Nanobody design against a DUF551 domain-containing protein from Microvirga

Target sequence: MVAIHEDTQDQANGRWRPMETAPKDGTEILCFTKYGDYEISHWRAVTQCWVSKRGFFVDATHWCPLPKPPVHI

Starting nanobody, numbered sequentially along the chain: QVQLQESGGGLVQAGGSLRLSCAASGRTDNIYIMGWFRQAPGKEREFVAAILVSNGQTKYVDSVKGRFTISRDNSKNTVYLEMNSLKPEDTAVYYCGADLRTYGEGGGVKEHWYWGQGTQVTVSS

Predicted starting complex, target first:
Amino acid sequence: MVAIHEDTQDQANGRWRPMETAPKDGTEILCFTKYGDYEISHWRAVTQCWVSKRGFFVDATHWCPLPKPPVHI
Amino acid sequence: QVQLQESGGGLVQAGGSLRLSCAASGRTDNIYIMGWFRQAPGKEREFVAAILVSNGQTKYVDSVKGRFTISRDNSKNTVYLEMNSLKPEDTAVYYCGADLRTYGEGGGVKEHWYWGQGTQVTVSS
Repeated sequence: MVAIHEDTQDQANGRWRPMETAPKDGTEILCFTKYGDYEISHWRAVTQCWVSKRGFFVDATHWCPLPKPPVHI
Repeated sequence: QVQLQESGGGLVQAGGSLRLSCAASGRTDNIYIMGWFRQAPGKEREFVAAILVSNGQTKYVDSVKGRFTISRDNSKNTVYLEMNSLKPEDTAVYYCGADLRTYGEGGGVKEHWYWGQGTQVTVSS
């Protein structure tokens, strides 16, 4: 009783993943923080922490991938 | 090119306190994170504490929370580690590190760390 509930929307856009599965290779991801907001973040391996693109530590519960940048042409 | 110089290490009795300092020099304008790390004999280097240069936020390894405090002075090129309630297991060479903000080919932020020579901390029981 699952995938039949309709919606043809892009599931990747609405599917949050547990933070434990987030890539720890420097790939930027969209984080859902414990404060209920969104931060683009990446892993800093030497300090073992998530850091926002805006320059602060991120305490996130979930993540999802960012779309690739648009191709110009 | 960043040079880091630690100071303040020494011998102290269990329960005692030390304050480590780390002065950064050279091209320091893009330092992103500064931090303290330690390596005990026979063990791998361990993260201890970090501070974000942009806003002063801090992060600690659980084993030092409530006992150690990292701070940065207003001139922004020196960080400190105040170590209180020291235990024999805190015995290690303590290294200062500075992470420079750079971007990789995909637009992501890359890590590029510079390290000091280390300062010995010995806590006797």

All structures and binding effects here are computed, not measured, and may be mistaken.

1. Q: What does M34A do in the nanobody's CDR1 loop? A: The starting design has no dependable placement on the target, so Met34 has no assignable partner. The mutant comes out level in the prediction. Its placement is just as uncertain, and the starting design remains the parent sequence.

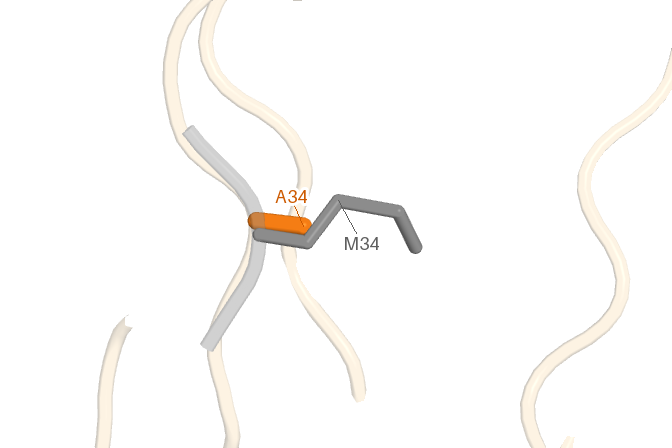
M34A, with no target residue near enough to draw; close-ups show old side chains in gray, new ones in orange and target residues in blue. In every panel, a dashed line is a polar contact in that particular model; only those that persist from model to model count as bonds in the text.

2. Q: How does I33V + G108E compare? A: Neither Ile33 in CDR1 nor Gly108 in CDR3 has known contacts. The pair comes out behind in the prediction and is dropped. With no reliable complex before or after, contacts cannot explain the loss.

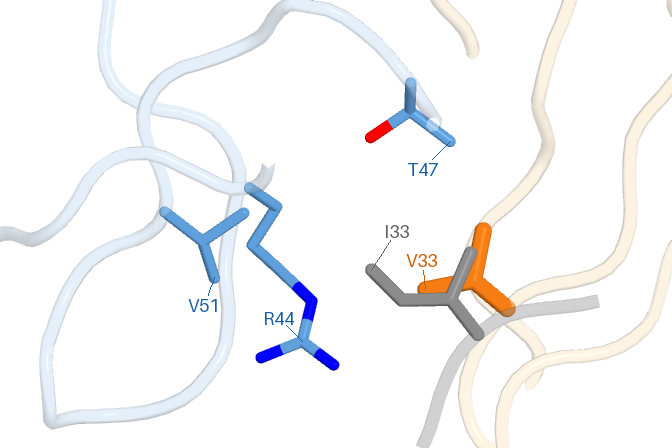
I33V, with target residues Arg44, Thr47 and Val51.

3. Q: What happens with V109P in CDR3? A: Val109 cannot yet be matched to any target residue. The prediction is about even, so valine stays. Proline restricts a loop's backbone, but here no convincing binding position emerges.

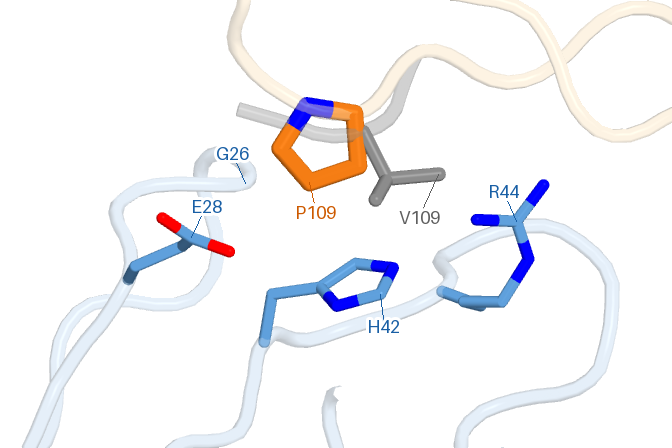
V109P, with target residues Gly26, Glu28, His42 and Arg44.

4. Q: Where does Y32K + D99E leave the design? A: The partners of Tyr32 in CDR1 and Asp99 in CDR3 are undefined. This design ties, more or less, with the parent sequence and is not kept. It still lacks a trustworthy placement, so it says little about either position.

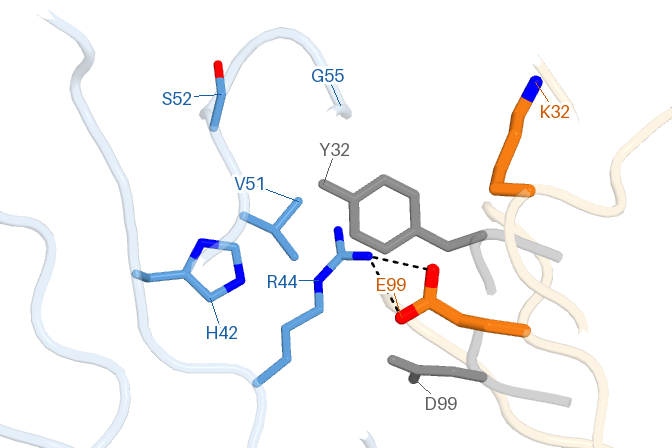
Y32K + D99E, with target residues His42, Arg44 and Val51.

5. Q: What is the effect of Y32F + L52I? A: Tyr32 in CDR1 and Leu52 in CDR2 have no established contacts. The pair comes out ahead in the prediction and becomes the parent sequence. A credible complex now appears, with Phe32 against the target's Arg44, Val51 and Gly55, and Ile52 against its Phe56 and Phe57. Removing tyrosine's hydroxyl may suit a largely nonpolar patch, and isoleucine's earlier branching may fit the aromatic rings better. Neither mutation can be credited alone.

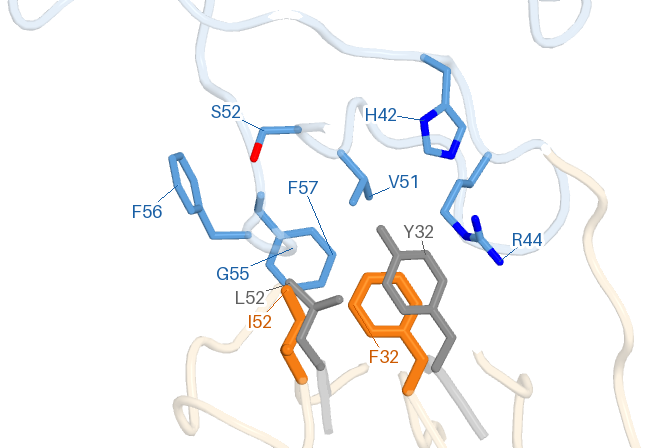
Y32F + L52I, with target residues Arg44, Val51, Gly55, Phe56 and Phe57.

6. Q: What comes of G108T in CDR3? A: Gly108 makes no consistent contact with the target. The prediction hardly moves, and glycine stays. Thr108 reaches the target's Gly26, and binder Gln57 meets target Phe56. Binder Arg101 hydrogen-bonds to the backbone of target Lys53 but also nears target Arg44, so repulsion between positive charges may offset the gains.

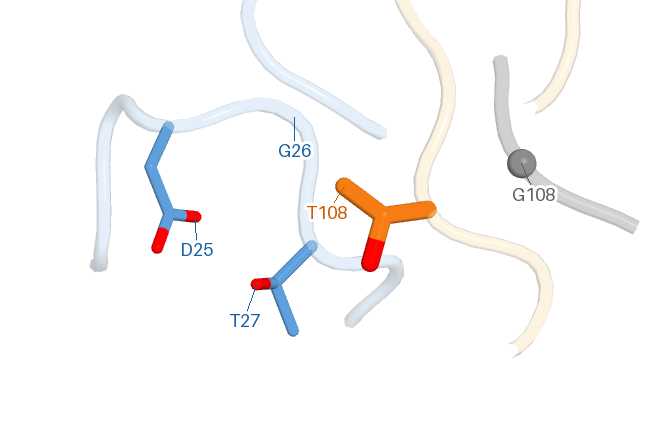
G108T, with target residues Asp25, Gly26 and Thr27.

7. Q: How does K59F fare in CDR2? A: Lys59 lies along the target's Cys49 and Phe57. The mutant falls behind in the prediction and is discarded. The complex becomes uncertain. Lysine probably supplies a slim, flexible chain for packing and a charged tip that tolerates water, a combination that a rigid ring cannot offer.

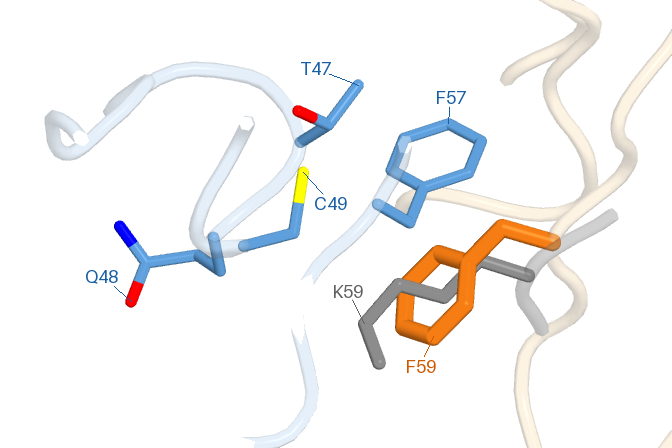
K59F, with target residues Thr47, Cys49 and Phe57.

8. Q: What does F32G do? A: The binder's Phe32 rests against target Arg44, Val51 and Gly55. This design comes out behind, so phenylalanine stays. The nanobody still docks in the model, but Gly32 makes no lasting contact. Binder Ile52 now touches target Gly55, and binder Val109 forms a backbone hydrogen bond with target Gly26. These apparently cannot replace the ring's packing, and this single mutation shows that Phe32 contributes in its own right.

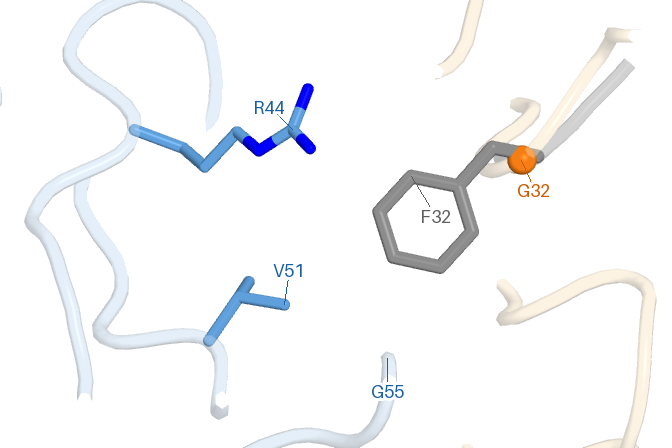
F32G, with target residues Arg44, Val51 and Gly55.

9. Q: What follows from D99Y + E111Q in CDR3? A: Asp99 forms a salt bridge with the target's Arg44. Glu111 lies against target Arg44 and Val46 and hydrogen-bonds to the backbone of Ala45 and Val46. The prediction puts the pair far behind, and it is dropped. No reliable placement survives. Removing two negative charges beside an arginine is a likely cause, although tyrosine's bulk may also matter.

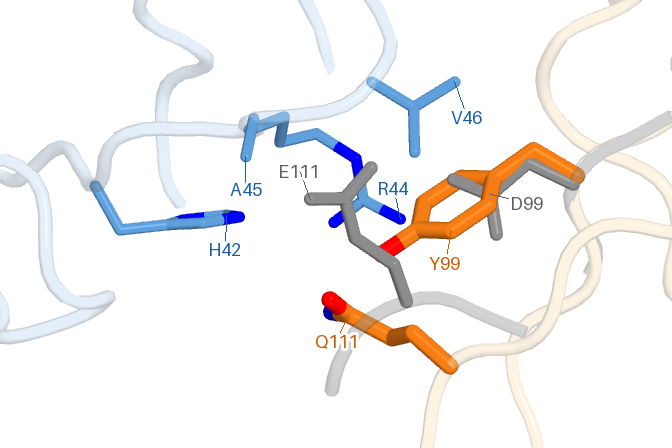
D99Y + E111Q, laid onto the parent's pose, with target residues His42, Arg44, Ala45 and Val46.

10. Q: How does I52R + T58Y compare in CDR2? A: Ile52 sits against the target's Phe56 and Phe57, while Thr58 only grazes that Phe57. This design comes out far behind and is set aside. Its position on the target is no longer clear. A long, charged arginine may fit poorly where a compact hydrophobic group met two rings, but Tyr58 could share the blame.

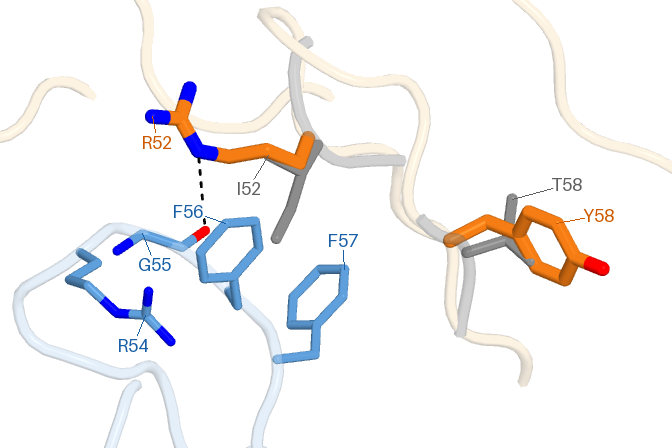
I52R + T58Y, with target residues Arg54, Gly55, Phe56 and Phe57.

11. Q: What happens with F32Y + I52V? A: Binder Phe32 covers target Arg44, Val51 and Gly55, and binder Ile52 meets target Phe56 and Phe57. The pair trails by a wide margin in the prediction and is not kept. The defined complex disappears, although only a hydroxyl is added and one carbon removed. Together with design 5, this suggests a close fit at one or both positions.

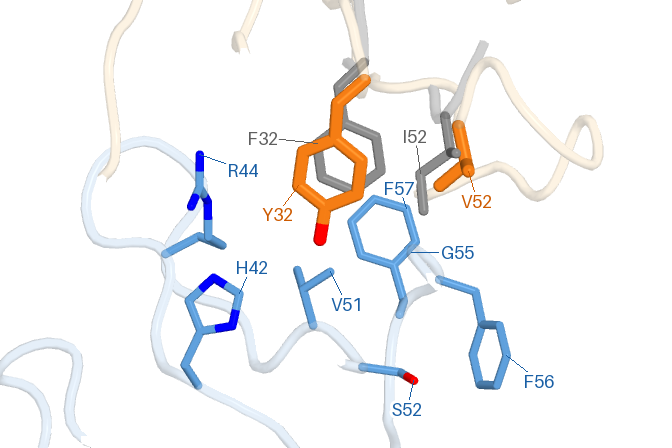
F32Y + I52V, with target residues Arg44, Val51, Phe56 and Phe57.

12. Q: What is the effect of Q57R + R101L? A: Gln57 in CDR2 leans on the target's Phe57 and hydrogen-bonds to its backbone, while Arg101 in CDR3 skims target Gly55. The design comes out behind and is discarded. Arg57 touches target Phe56 instead, without the hydrogen bond, and Leu101 only brushes target His42 and Arg44. Binder Phe32 loses target Gly55, while binder Ile52 and Val109 gain contacts. The missing hydrogen bond is a plausible cause, though neither mutation is tested alone.

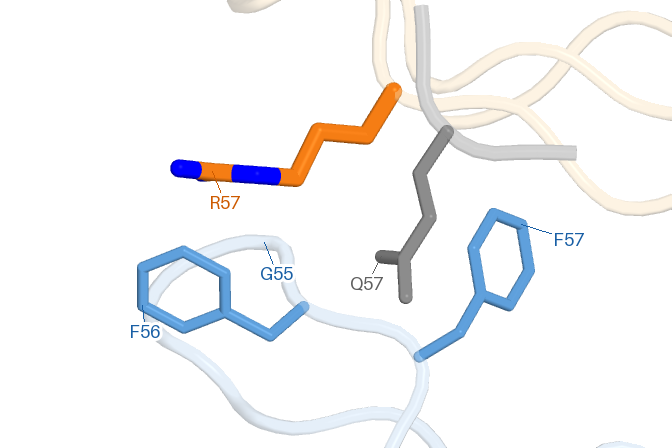
Q57R, with target residues Gly55, Phe56 and Phe57.

13. Q: What does V109P do in the current parent sequence? A: Val109 in CDR3 now touches the target's His42. The mutant comes out ahead in the prediction and is carried forward. Pro109 keeps that contact and adds target Glu28, while binder Arg101 hydrogen-bonds to the backbone of target Lys53. Proline may hold the loop in a suitable shape. The same mutation makes little difference in design 3, so its benefit seems to depend on the rest of the nanobody already docking.

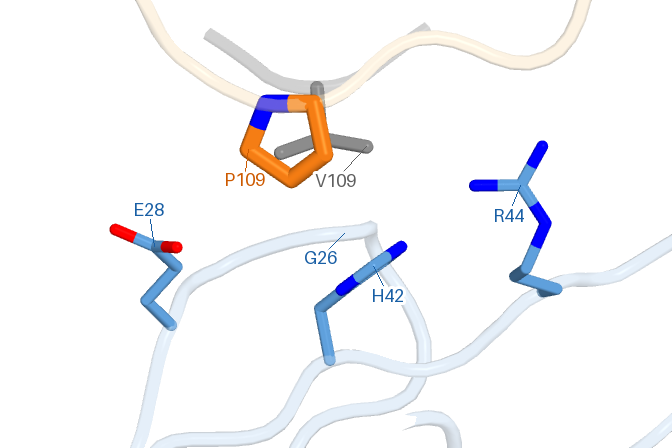
V109P, with target residues Gly26, Glu28, His42 and Arg44.

14. Q: How does F32D + I33A fare in CDR1? A: Phe32 lies on the target's Arg44, Val51 and Gly55, and Ile33 makes glancing contact with its Arg44 and Phe57. The pair lands far behind in the prediction and is dropped. The model no longer places the nanobody with confidence. Aspartate could in principle pair with target Arg44, but the loss of two hydrophobic side chains probably matters more.

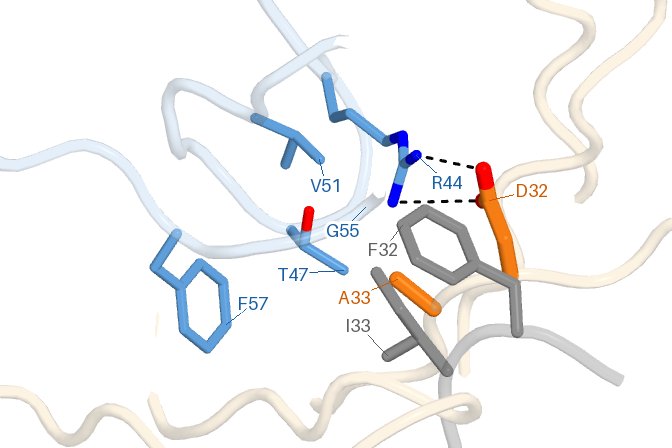
F32D + I33A, with target residues Arg44, Val51, Gly55 and Phe57.

15. Q: What comes of T102G + G107I in CDR3? A: Neither Thr102 nor Gly107 touches the target consistently. The prediction puts this design ahead, making it the parent sequence. Ile107 settles against target Gly55, while Gly102 still has no steady partner. Binder Asn55 hydrogen-bonds to the backbone of target Gly55, binder Gln57 reaches target Phe56, and the backbone of binder Gly108 hydrogen-bonds to target His42. The Glu28 and Lys53 contacts from design 13 disappear. Isoleucine may cover surface left open by the target's glycine, and Gly102 may let the loop adjust, but their effects cannot be separated.

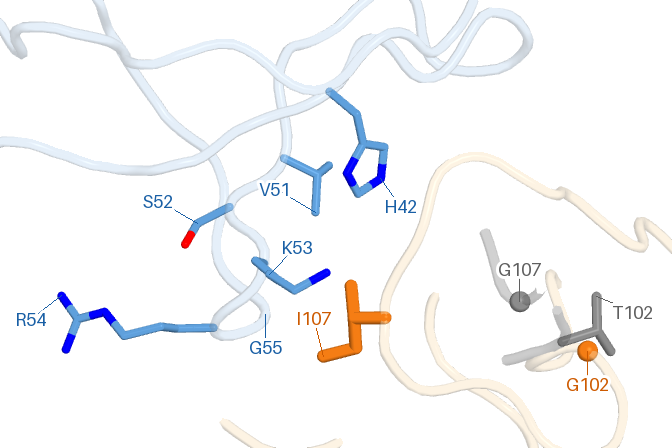
T102G + G107I, with the old binder laid onto the new pose near target residues His42, Val51, Lys53 and Gly55.

16. Q: Where does E105G leave the design? A: Glu105 in CDR3 has no regular partner on the target. The two sequences come out about even in the prediction, and glutamate stays. Gly105 has no steady partner either. Hydrogen bonds from binder Asn55 to target Gly55 and from the backbone of binder Lys110 to target Arg44 vanish, apparently at little cost.

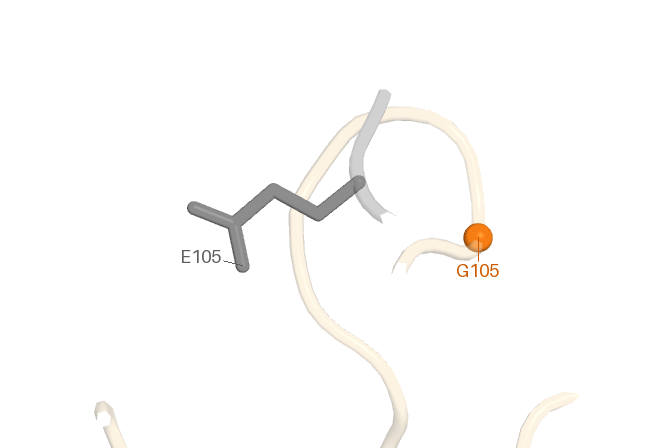
E105G, with the old binder laid onto the new pose and no target residue close enough to draw.

The best overall is design 15, carrying Y32F + L52I + T102G + G107I + V109P. It comes out far ahead of the start in the prediction, although its modelled interface is only moderately confident.

Final sequence: QVQLQESGGGLVQAGGSLRLSCAASGRTDNIFIMGWFRQAPGKEREFVAAIIVSNGQTKYVDSVKGRFTISRDNSKNTVYLEMNSLKPEDTAVYYCGADLRGYGEGIGPKEHWYWGQGTQVTVSS

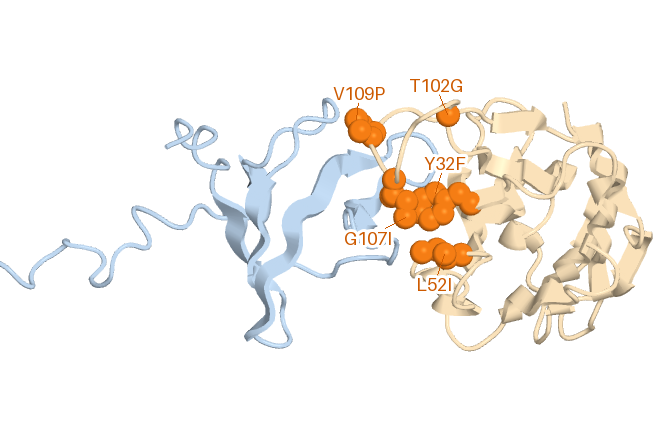
The final complex, with the target in pale blue, the binder in pale orange and side chains that differ from the start as orange spheres.

Q: What does this target want from a binder? A: The predictions favor nonpolar cover for the target's Val51 and Gly55 to Phe57. Phenylalanine at binder position 32 and isoleucine at 52 provide it, joined by Ile107 over target Gly55. Binder Gln57 adds a hydrogen bond to the backbone of target Phe57. Binder Lys59 lies along target Cys49 and Phe57 and, in the final model, forms a salt bridge with target Asp59.

Around the target's Arg44, the predictions favor acidic side chains at binder positions 99 and 111, tested as a pair. Proline suits binder position 109, against target Gly26 and His42, while the neighboring backbone at 108 and 110 hydrogen-bonds to target Arg44. Binder Phe37, Phe47, Trp113 and Trp115 form an aromatic surface against target Val46 and Thr47, although no mutation tests them.

The predictions argue against removing the ring at binder position 32 or putting phenylalanine at 59. On the evidence of paired mutations, they also discourage polar groups at 32, a charged or smaller residue at 52, arginine at 57, and losing both negative charges beside the target's Arg44.